# Designing a nanobody against acyl carrier protein

A methionine stands among acidic side chains on a helix of acyl carrier protein, the small protein that holds growing chains during fatty acid synthesis. The surface around it is the target of the nanobody studied here.

Target sequence: MSDVAKRVKEIIAEQLGVDEAQAVSEASFMDDLGADSLDTVELVMALEEEFDIEIPDEDAEKIQTVQDAIDYITEHT

Starting nanobody: QLQLVESGGGLVQAGGSMRLSCAASRNIATYLVGWHRQAPGKQRELVAKILRDLTGYADSVKGRFTISRDNTKNTVYLQMNSLKVEDTAVYYCAAKESRRSPSYWGQGTQVTVSS

Predicted structure:
């Protein structure tokens, strides 16, 4: 597992209150991990801070699964 | 220090509308800002959040409440429509600069919804 993928999964698990084992690549934040829109705002902020990037709102809307987050961070770091 | 002052609360009949304001003493354009509420005998609950243009809502208010901001006035708003008696609470504004920063809180404004 890449360092980015590990760090992203840790952040998702922390923010959504799930075990890291539940944060599998294909898991949807809302459908599989129980997130609501309050959680997704917090998650976006957490990712930006951890990786020192800014995620435009239109890009944030496309980050719906664990793999989407990993791909985005990998592409922008 | 950041100061937050809530206003706009009061008495309103069920089905009515009300807009709360959270005025900040300095620029909060990049802050995560949220509205919380605490009904008598209940724990404080998060109602809405805004980060730039990203917004989120608790399920209990989704479709009825809208969070927005006017950065020229350093103010965040909560537009509350279709109010229910269950929305009766003290509403608090909170803002933080980063995930690890402590939150700044206002003193609260009372909203009372009568049937």
């Amino acid at each position: 597992m890449s360092d980015v993928a590990k760090r992203v999964k840790e952040i998702i698990a922390e923010q959504l209150g799930v075990d890291e084992a539940q944060a599998v690549s294909e898991a949807s934040f809302m459908d599989d991990l129980g997130a609501d829109s309050l959680d997704t705002v917090e998650l976006v902020m957490a990712l930006e801070e951890e990786f020192d990037i800014e995620i435009p709102d239109e890009d944030a809307e496309k980050i719906q699964t664990v793999q989407d987050a990993i791909d985005y961070i990998t592409e922008h770091t | 220090q950041l100061q937050l002052v809530e206003s706009g609360g009061g008495l309103v009949q069920a089905g009515g509308s009300m807009r709360l304001s959270c005025a900040a003493s300095r620029n909060i354009a990049t802050y995560l800002v949220g509205w919380h509420r605490q009904a008598p005998g209940k724990q404080r609950e998060l109602v809405a959040k805004i980060l730039r243009d990203l917004t989120g809502y608790a399920d209990s208010v989704k479709g009825r409440f809208t969070i927005s901001r006017d950065n020229t006035k350093n103010t965040v708003y909560l537009q509350m429509n279709s109010l229910k008696v269950e929305d009766t609470a003290v509403y608090y504004c909170a803002a933080k600069e980063s995930r690890r920063s402590p939150s700044y809180w206002g003193q609260g404004t009372q909203v009372t919804v009568s049937s």

The nanobody's three binding loops are CDR1, CDR2 and CDR3. At the start, CDR1 meets that methionine, target Met45, while CDR2 reaches from target Ser37 to Ala60 and CDR3 lies near target Glu14 and Glu49. Residues are numbered sequentially along each chain, without an antibody scheme.

All structures and outcomes here are computed, and none has been measured in a laboratory. Every mutation is in the binder, and each mutant is built from and compared with the best design so far.

## Mutant 1

Problem. Binder Arg99 in CDR3 forms salt bridges with target Glu14 and Glu49 and rests against Ala46. What follows from changing arginine 99 to lysine?

Solution. The mutation is predicted to be harmless but no help, so the starting design stays. Lys99 pairs with target Glu42, hydrogen-bonds to Gln15 and lies against Met45, Ala46 and Glu49. These contacts may simply offset the lost ones.

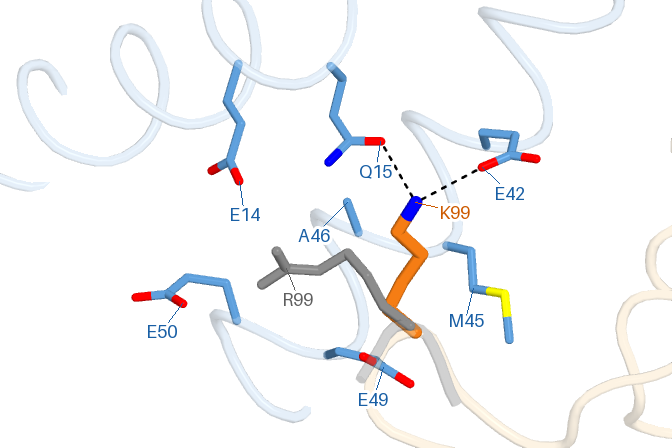
Arginine 99 to lysine, with the old side chain gray, the new one orange, and target residues including Glu14, Glu42 and Glu49 blue. These views use one predicted model apiece and draw its polar contacts as dashes; the text goes by what most predictions agree on, which may be fewer bonds.

## Mutant 2

Problem. In CDR2, Thr55 and Gly56 both graze target Ser37 and Val41, and the glycine also approaches target Leu38. How does changing threonine 55 to serine and glycine 56 to lysine fare?

Solution. This mutant underperforms badly in silico and is dropped. No reliable binding arrangement emerges. Lysine may crowd the target, but the pair cannot show which mutation is responsible.

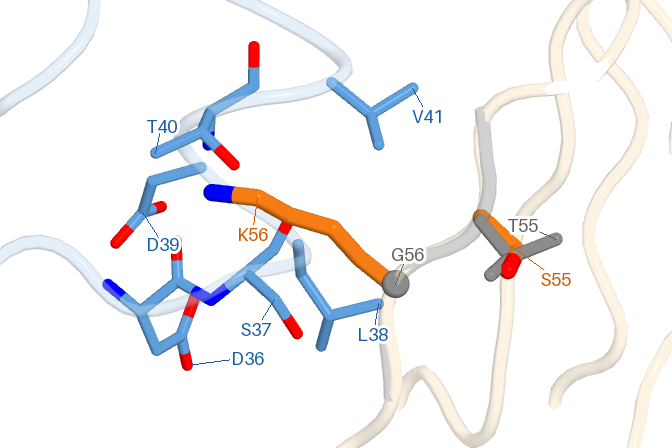
Threonine 55 to serine and glycine 56 to lysine, overlaid on the earlier pose near target Ser37, Leu38 and Val41.

## Mutant 3

Problem. Binder Leu54 sits against target Val44, Asp57 and Ala60, while binder Gly56 skims the helix near target Leu38. What if we change leucine 54 to asparagine and glycine 56 to tryptophan?

Solution. The pair is expected to reduce affinity sharply and is set aside. The binder cannot be placed with confidence. Lost nonpolar contact, added bulk or both could explain this.

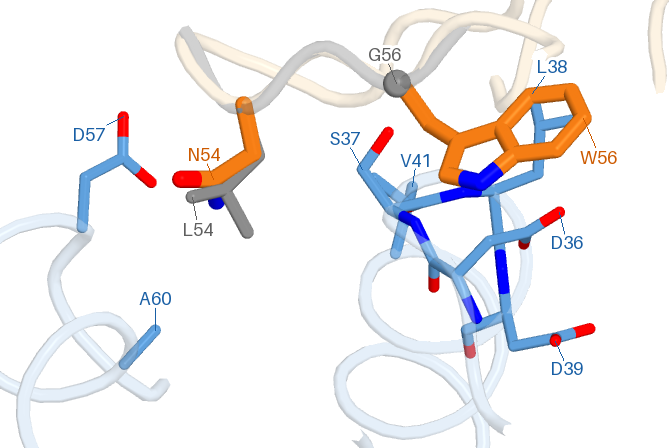
Leucine 54 to asparagine and glycine 56 to tryptophan, overlaid on the earlier pose near target Leu38, Asp57 and Ala60.

## Mutant 4

Problem. Leu32 in CDR1 contacts target Met45, and Ser98 in CDR3 brushes target Met45 and Glu49. What comes of changing leucine 32 to methionine and serine 98 to arginine?

Solution. The combination is computed to be favorable, and both mutations are carried forward. Met32 spans target Val41, Glu42 and Met45, whereas Arg98 makes only slight contact. Target Glu42 also gains a salt bridge with binder Lys96 and loses its packing against binder Lys49. Flexible methionine may fit the helix better, although neither mutation is tested alone here.

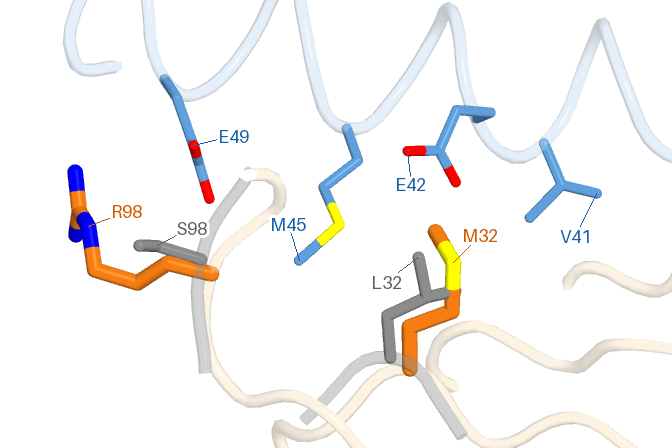
Leucine 32 to methionine and serine 98 to arginine, beside target Val41, Glu42, Met45 and Glu49.

## Mutant 5

Problem. Binder Gly56 and Ala58 both lightly touch target Leu38. What is the effect of changing glycine 56 to valine and alanine 58 to methionine?

Solution. Together they are predicted to be very harmful, and neither is kept. The modelled complex is uncertain. Either larger side chain might lack room, even beside a nonpolar neighbor.

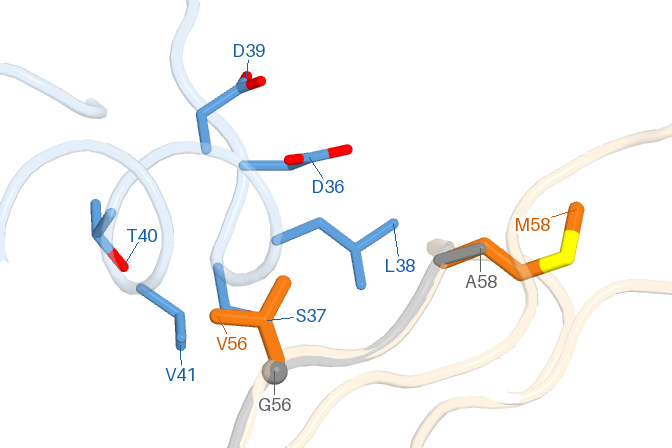
Glycine 56 to valine and alanine 58 to methionine, overlaid on the earlier pose near target Ser37, Leu38 and Val41.

## Mutant 6

Problem. Binder Gly56 lies just within reach of target Ser37, Leu38 and Val41. What does glycine 56 to tyrosine do alone?

Solution. It is computed to be strongly unfavorable, so glycine stays. No dependable pose is found. Together with the earlier mutants at this position, this suggests that the backbone passes too near the helix to admit a sizable side chain.

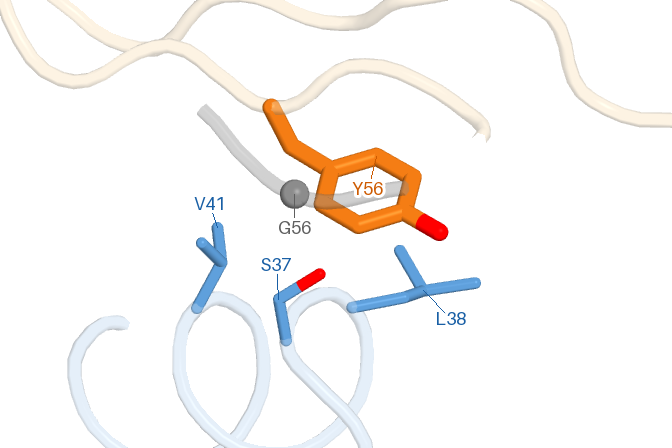
Glycine 56 to tyrosine, beside target Ser37, Leu38 and Val41.

## Mutant 7

Problem. In CDR3, Glu97 grazes target Met45, and Arg98 grazes target Met45 and Glu49. How does the design respond to glutamate 97 to leucine plus arginine 98 to serine?

Solution. It underperforms in silico, and the pair is discarded. Both new residues remain marginal contacts, while binder Asp59 now sits near target Asp36. Repulsion between those acids may contribute, but contacts at the mutated positions do not explain the loss.

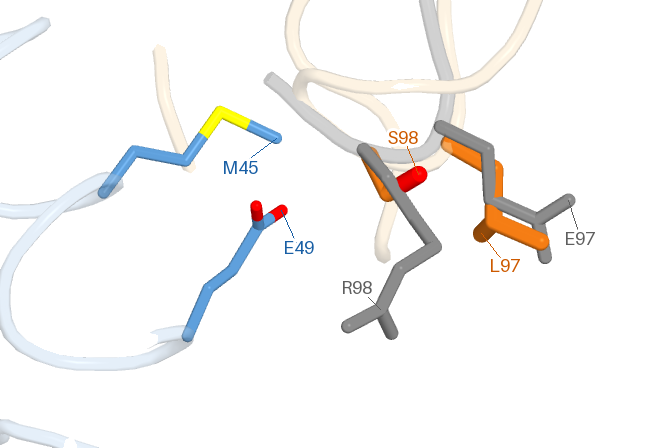
Glutamate 97 to leucine and arginine 98 to serine, beside target Met45 and Glu49.

## Mutant 8

Problem. Binder Met32 covers target Val41, Glu42 and Met45. What happens on changing methionine 32 to arginine?

Solution. Arginine is expected to reduce affinity greatly, so methionine remains. The binder has no convincing placement. Although the target is acidic, this spot probably needs a nonpolar side chain to lie against its valine and methionine.

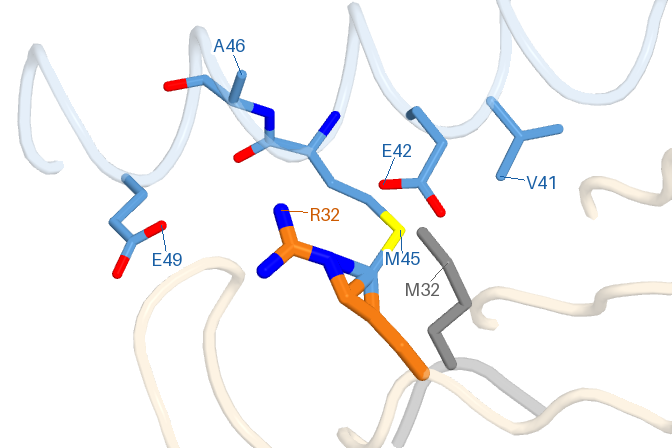
Methionine 32 to arginine, beside target Val41, Glu42 and Met45.

## Mutant 9

Problem. Lys49 in CDR2 lies along target Leu38 and Val41 and forms a salt bridge with Glu42. How does lysine 49 to arginine compare?

Solution. The mutant outperforms in silico and becomes the best design so far. Arg49 keeps those contacts, packs against target Glu42 and hydrogen-bonds to the backbone of target Leu38, though binder Met32 loses contact with target Val41. Arginine's broad charged tip probably serves the acid and the backbone at once.

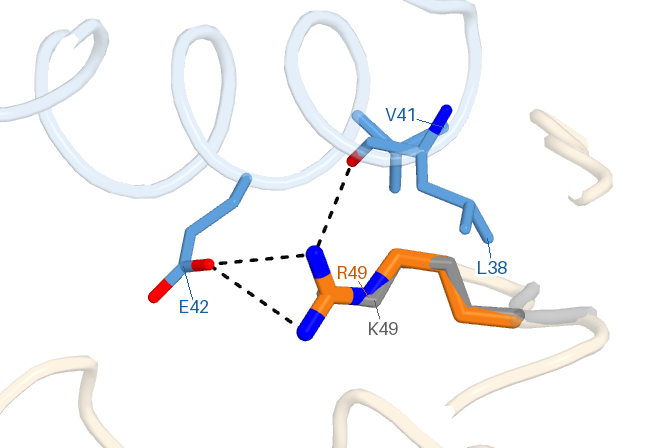
Lysine 49 to arginine, beside target Leu38, Val41 and Glu42.

## Mutant 10

Problem. Asp53 in CDR2 makes a backbone hydrogen bond to target Asp57, with their negative charges close together. What does aspartate 53 to glutamate do?

Solution. The change is computed to be neutral and is not adopted. The backbone bond persists and the like charges separate, which suggests that their proximity costs little.

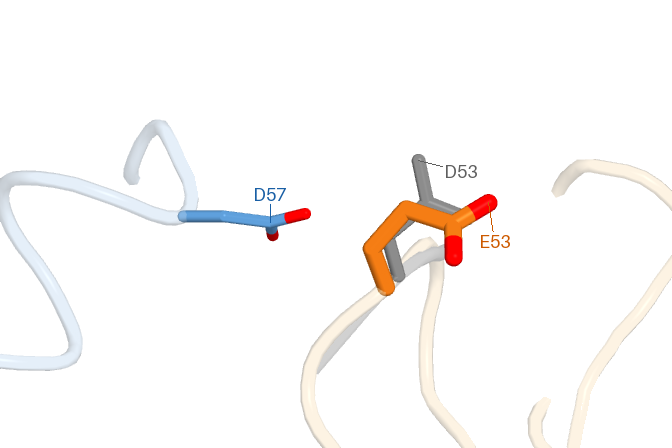
Aspartate 53 to glutamate, beside target Asp57.

## Mutant 11

Problem. Binder Arg99 now forms salt bridges with target Glu14, Glu49 and Glu50 and leans on Ala46 and Glu49. What results from arginine 99 to valine?

Solution. Valine is expected to enhance affinity and is carried forward. It gives up the salt bridges, keeps a backbone hydrogen bond to target Glu49 and nestles against target Glu42, Met45, Ala46 and Glu49. Binder Met32 also regains target Val41. Since lysine makes similar contacts without benefit, a compact nonpolar side chain seems to suit this patch better than a long charged one.

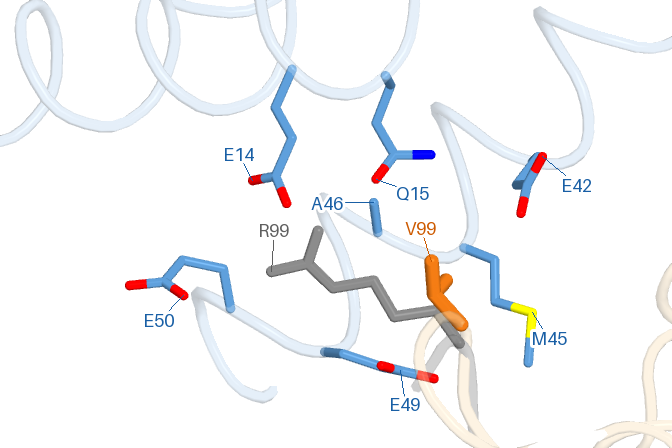
Arginine 99 to valine, beside target Glu42, Met45, Ala46 and Glu49.

## Mutant 12

Problem. Binder Arg49 engages target Leu38, Val41 and Glu42. With binder Val99 in place, what is the effect of returning arginine 49 to lysine?

Solution. The reversal is predicted to be harmful, so arginine stays. Lysine keeps the salt bridge to target Glu42 but loses the packing there and the bond to the target Leu38 backbone. A new salt bridge from binder Arg98 to target Glu49 apparently cannot compensate.

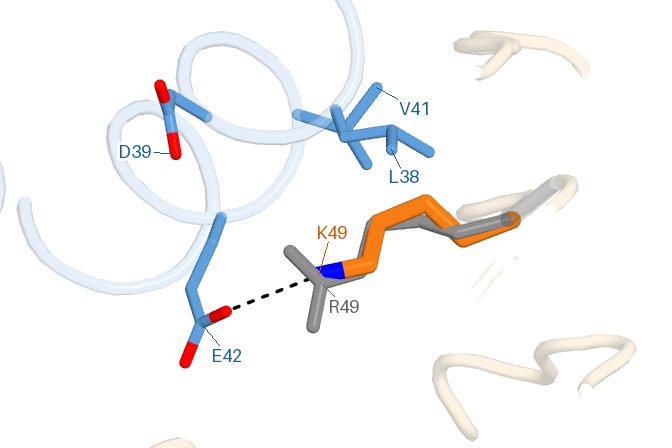
Arginine 49 to lysine, beside target Leu38, Val41 and Glu42.

## Mutant 13

Problem. Binder Arg98 now rests against target Glu49. What does arginine 98 to serine do by itself?

Solution. Predicted affinity is about unchanged, and Arg98 is retained. Serine only brushes target Met45 and Glu49, so this position seems to matter little. That points toward binder Met32 for the gain in mutant 4 and Leu97 for the loss in mutant 7, although the surrounding sequence differs.

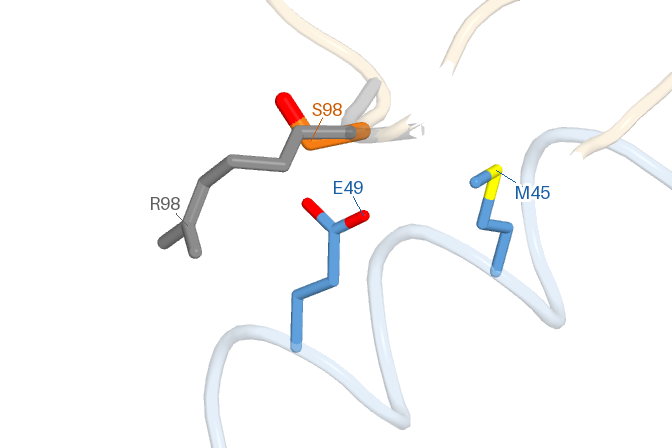
Arginine 98 to serine, beside target Met45 and Glu49.

## Mutant 14

Problem. Arg52 in CDR2 forms salt bridges with target Glu48, Glu54 and Asp57 and hydrogen-bonds to the backbone of Ile55. How does arginine 52 to isoleucine fare?

Solution. It is computed to be highly unfavorable and is rejected. No trustworthy complex results. Isoleucine offers neither a charge nor a side-chain hydrogen bond, which probably leaves this acidic cluster without a partner.

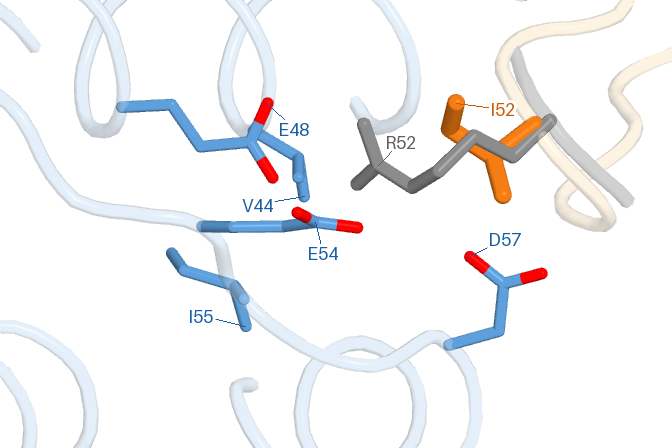
Arginine 52 to isoleucine, overlaid on the earlier pose near target Glu48, Glu54, Ile55 and Asp57.

## Mutant 15

Problem. Leu51 in CDR2 presses against target Met45. What follows from changing leucine 51 to valine?

Solution. This mutant underperforms in silico, so leucine stays. Val51 touches target Val41 instead of Met45, and binder Met32 loses its own contact with Val41. Valine is probably too short to reach the target's methionine.

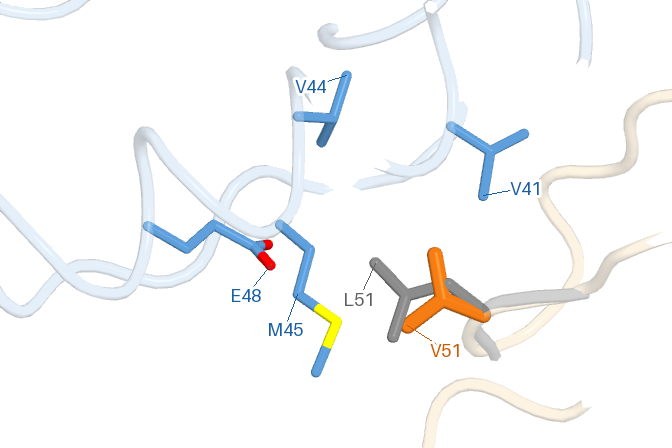
Leucine 51 to valine, beside target Val41 and Met45.

## Mutant 16

Problem. Binder Arg52 links target Glu48, Glu54, Asp57 and the Ile55 backbone. What if the mutation is arginine 52 to tyrosine?

Solution. Tyrosine is predicted to be severely harmful and is not kept. It makes only glancing contact with target Glu48 and Asp57. As with isoleucine, the missing positive charge is a likely cause, and a hydroxyl group appears to be no substitute.

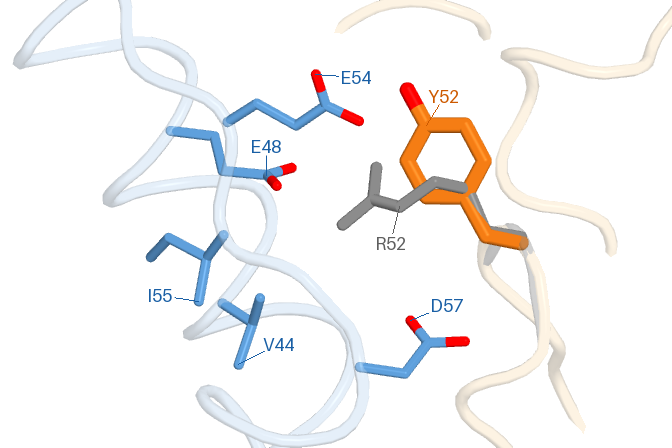
Arginine 52 to tyrosine, beside target Glu48, Glu54 and Asp57.

## Mutant 17

Problem. Binder Gly56 still skims target Ser37, Leu38 and Val41. How does glycine 56 to tyrosine behave now that the binder carries Arg49 and Val99?

Solution. Again it is expected to reduce affinity steeply, and glycine remains. The pose is unreliable, suggesting that gains elsewhere cannot relieve crowding here.

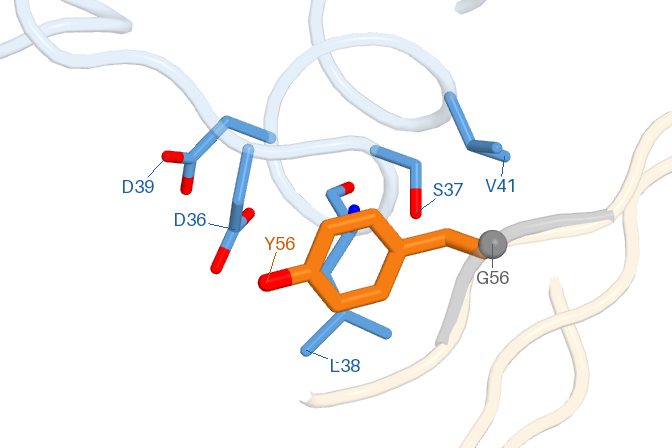
Glycine 56 to tyrosine, overlaid on the earlier pose near target Ser37, Leu38 and Val41.

## Mutant 18

Problem. Binder Asp53 bonds through its backbone to the like-charged target Asp57. What comes of changing aspartate 53 to asparagine?

Solution. The two designs perform about equally in silico, so aspartate stays. Asn53 removes the charge and preserves the bond. As with glutamate, the backbone seems to matter more than the side chain.

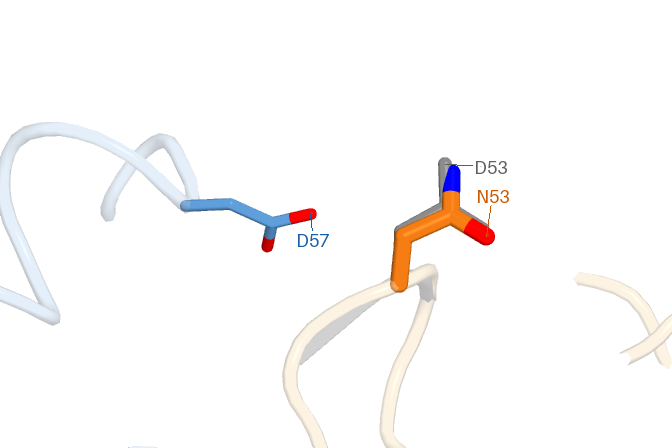
Aspartate 53 to asparagine, beside target Asp57.

## Mutant 19

Problem. Binder Arg49 pairs with target Glu42, lies against Val41 and bonds to the Leu38 backbone. What does arginine 49 to tyrosine do?

Solution. The mutation is computed to be very unfavorable and is dropped. The binder's position becomes uncertain. A rigid, neutral ring cannot make the salt bridge that arginine and lysine share, and it may also fit poorly.

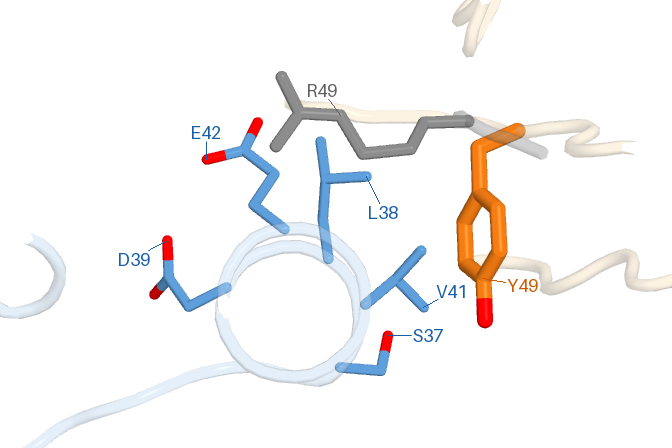
Arginine 49 to tyrosine, beside target Leu38, Val41 and Glu42.

## The resulting design

The best design overall is mutant 11, which far outperforms the start in silico. It combines leucine 32 to methionine, lysine 49 to arginine, serine 98 to arginine and arginine 99 to valine.

Final nanobody: QLQLVESGGGLVQAGGSMRLSCAASRNIATYMVGWHRQAPGKQRELVARILRDLTGYADSVKGRFTISRDNTKNTVYLQMNSLKVEDTAVYYCAAKERVRSPSYWGQGTQVTVSS

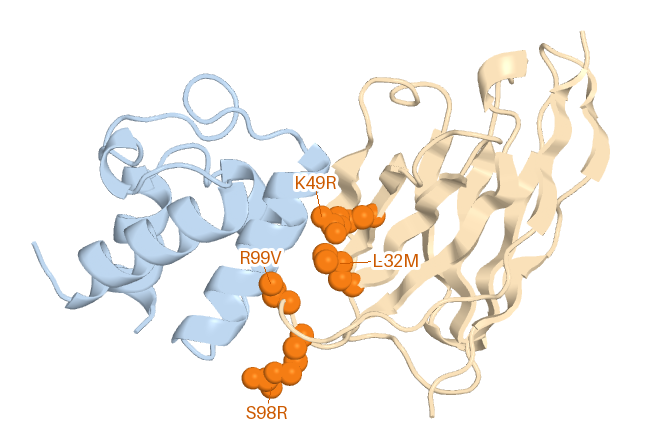
The whole final complex, with the target pale blue, the binder pale orange and the side chains that differ from the start as orange spheres.

## What this target wants from a binder

The predictions favor nonpolar side chains around target Met45: flexible methionine at binder position 32, leucine's reach at 51 and compact valine at 99. They favor positive charge at specific places, with binder Arg49 meeting target Glu42 and the Leu38 backbone, and binder Arg52 meeting target Glu48, Glu54 and Asp57.

In the modelled complex, binder Leu46 and Leu54 add nonpolar contact, Tyr57 adds a backbone hydrogen bond, and Lys96 and Arg100 add salt bridges, though none is tested alone. Binder positions 53 and 98 tolerate the single mutations tried.

The predictions argue against adding bulk at binder Gly56, shortening Leu51, removing the charge at 49 or 52, or placing arginine at 32. Even on this acidic target, they favor keeping the center of the interface nonpolar, with arginines reaching the acids beside it.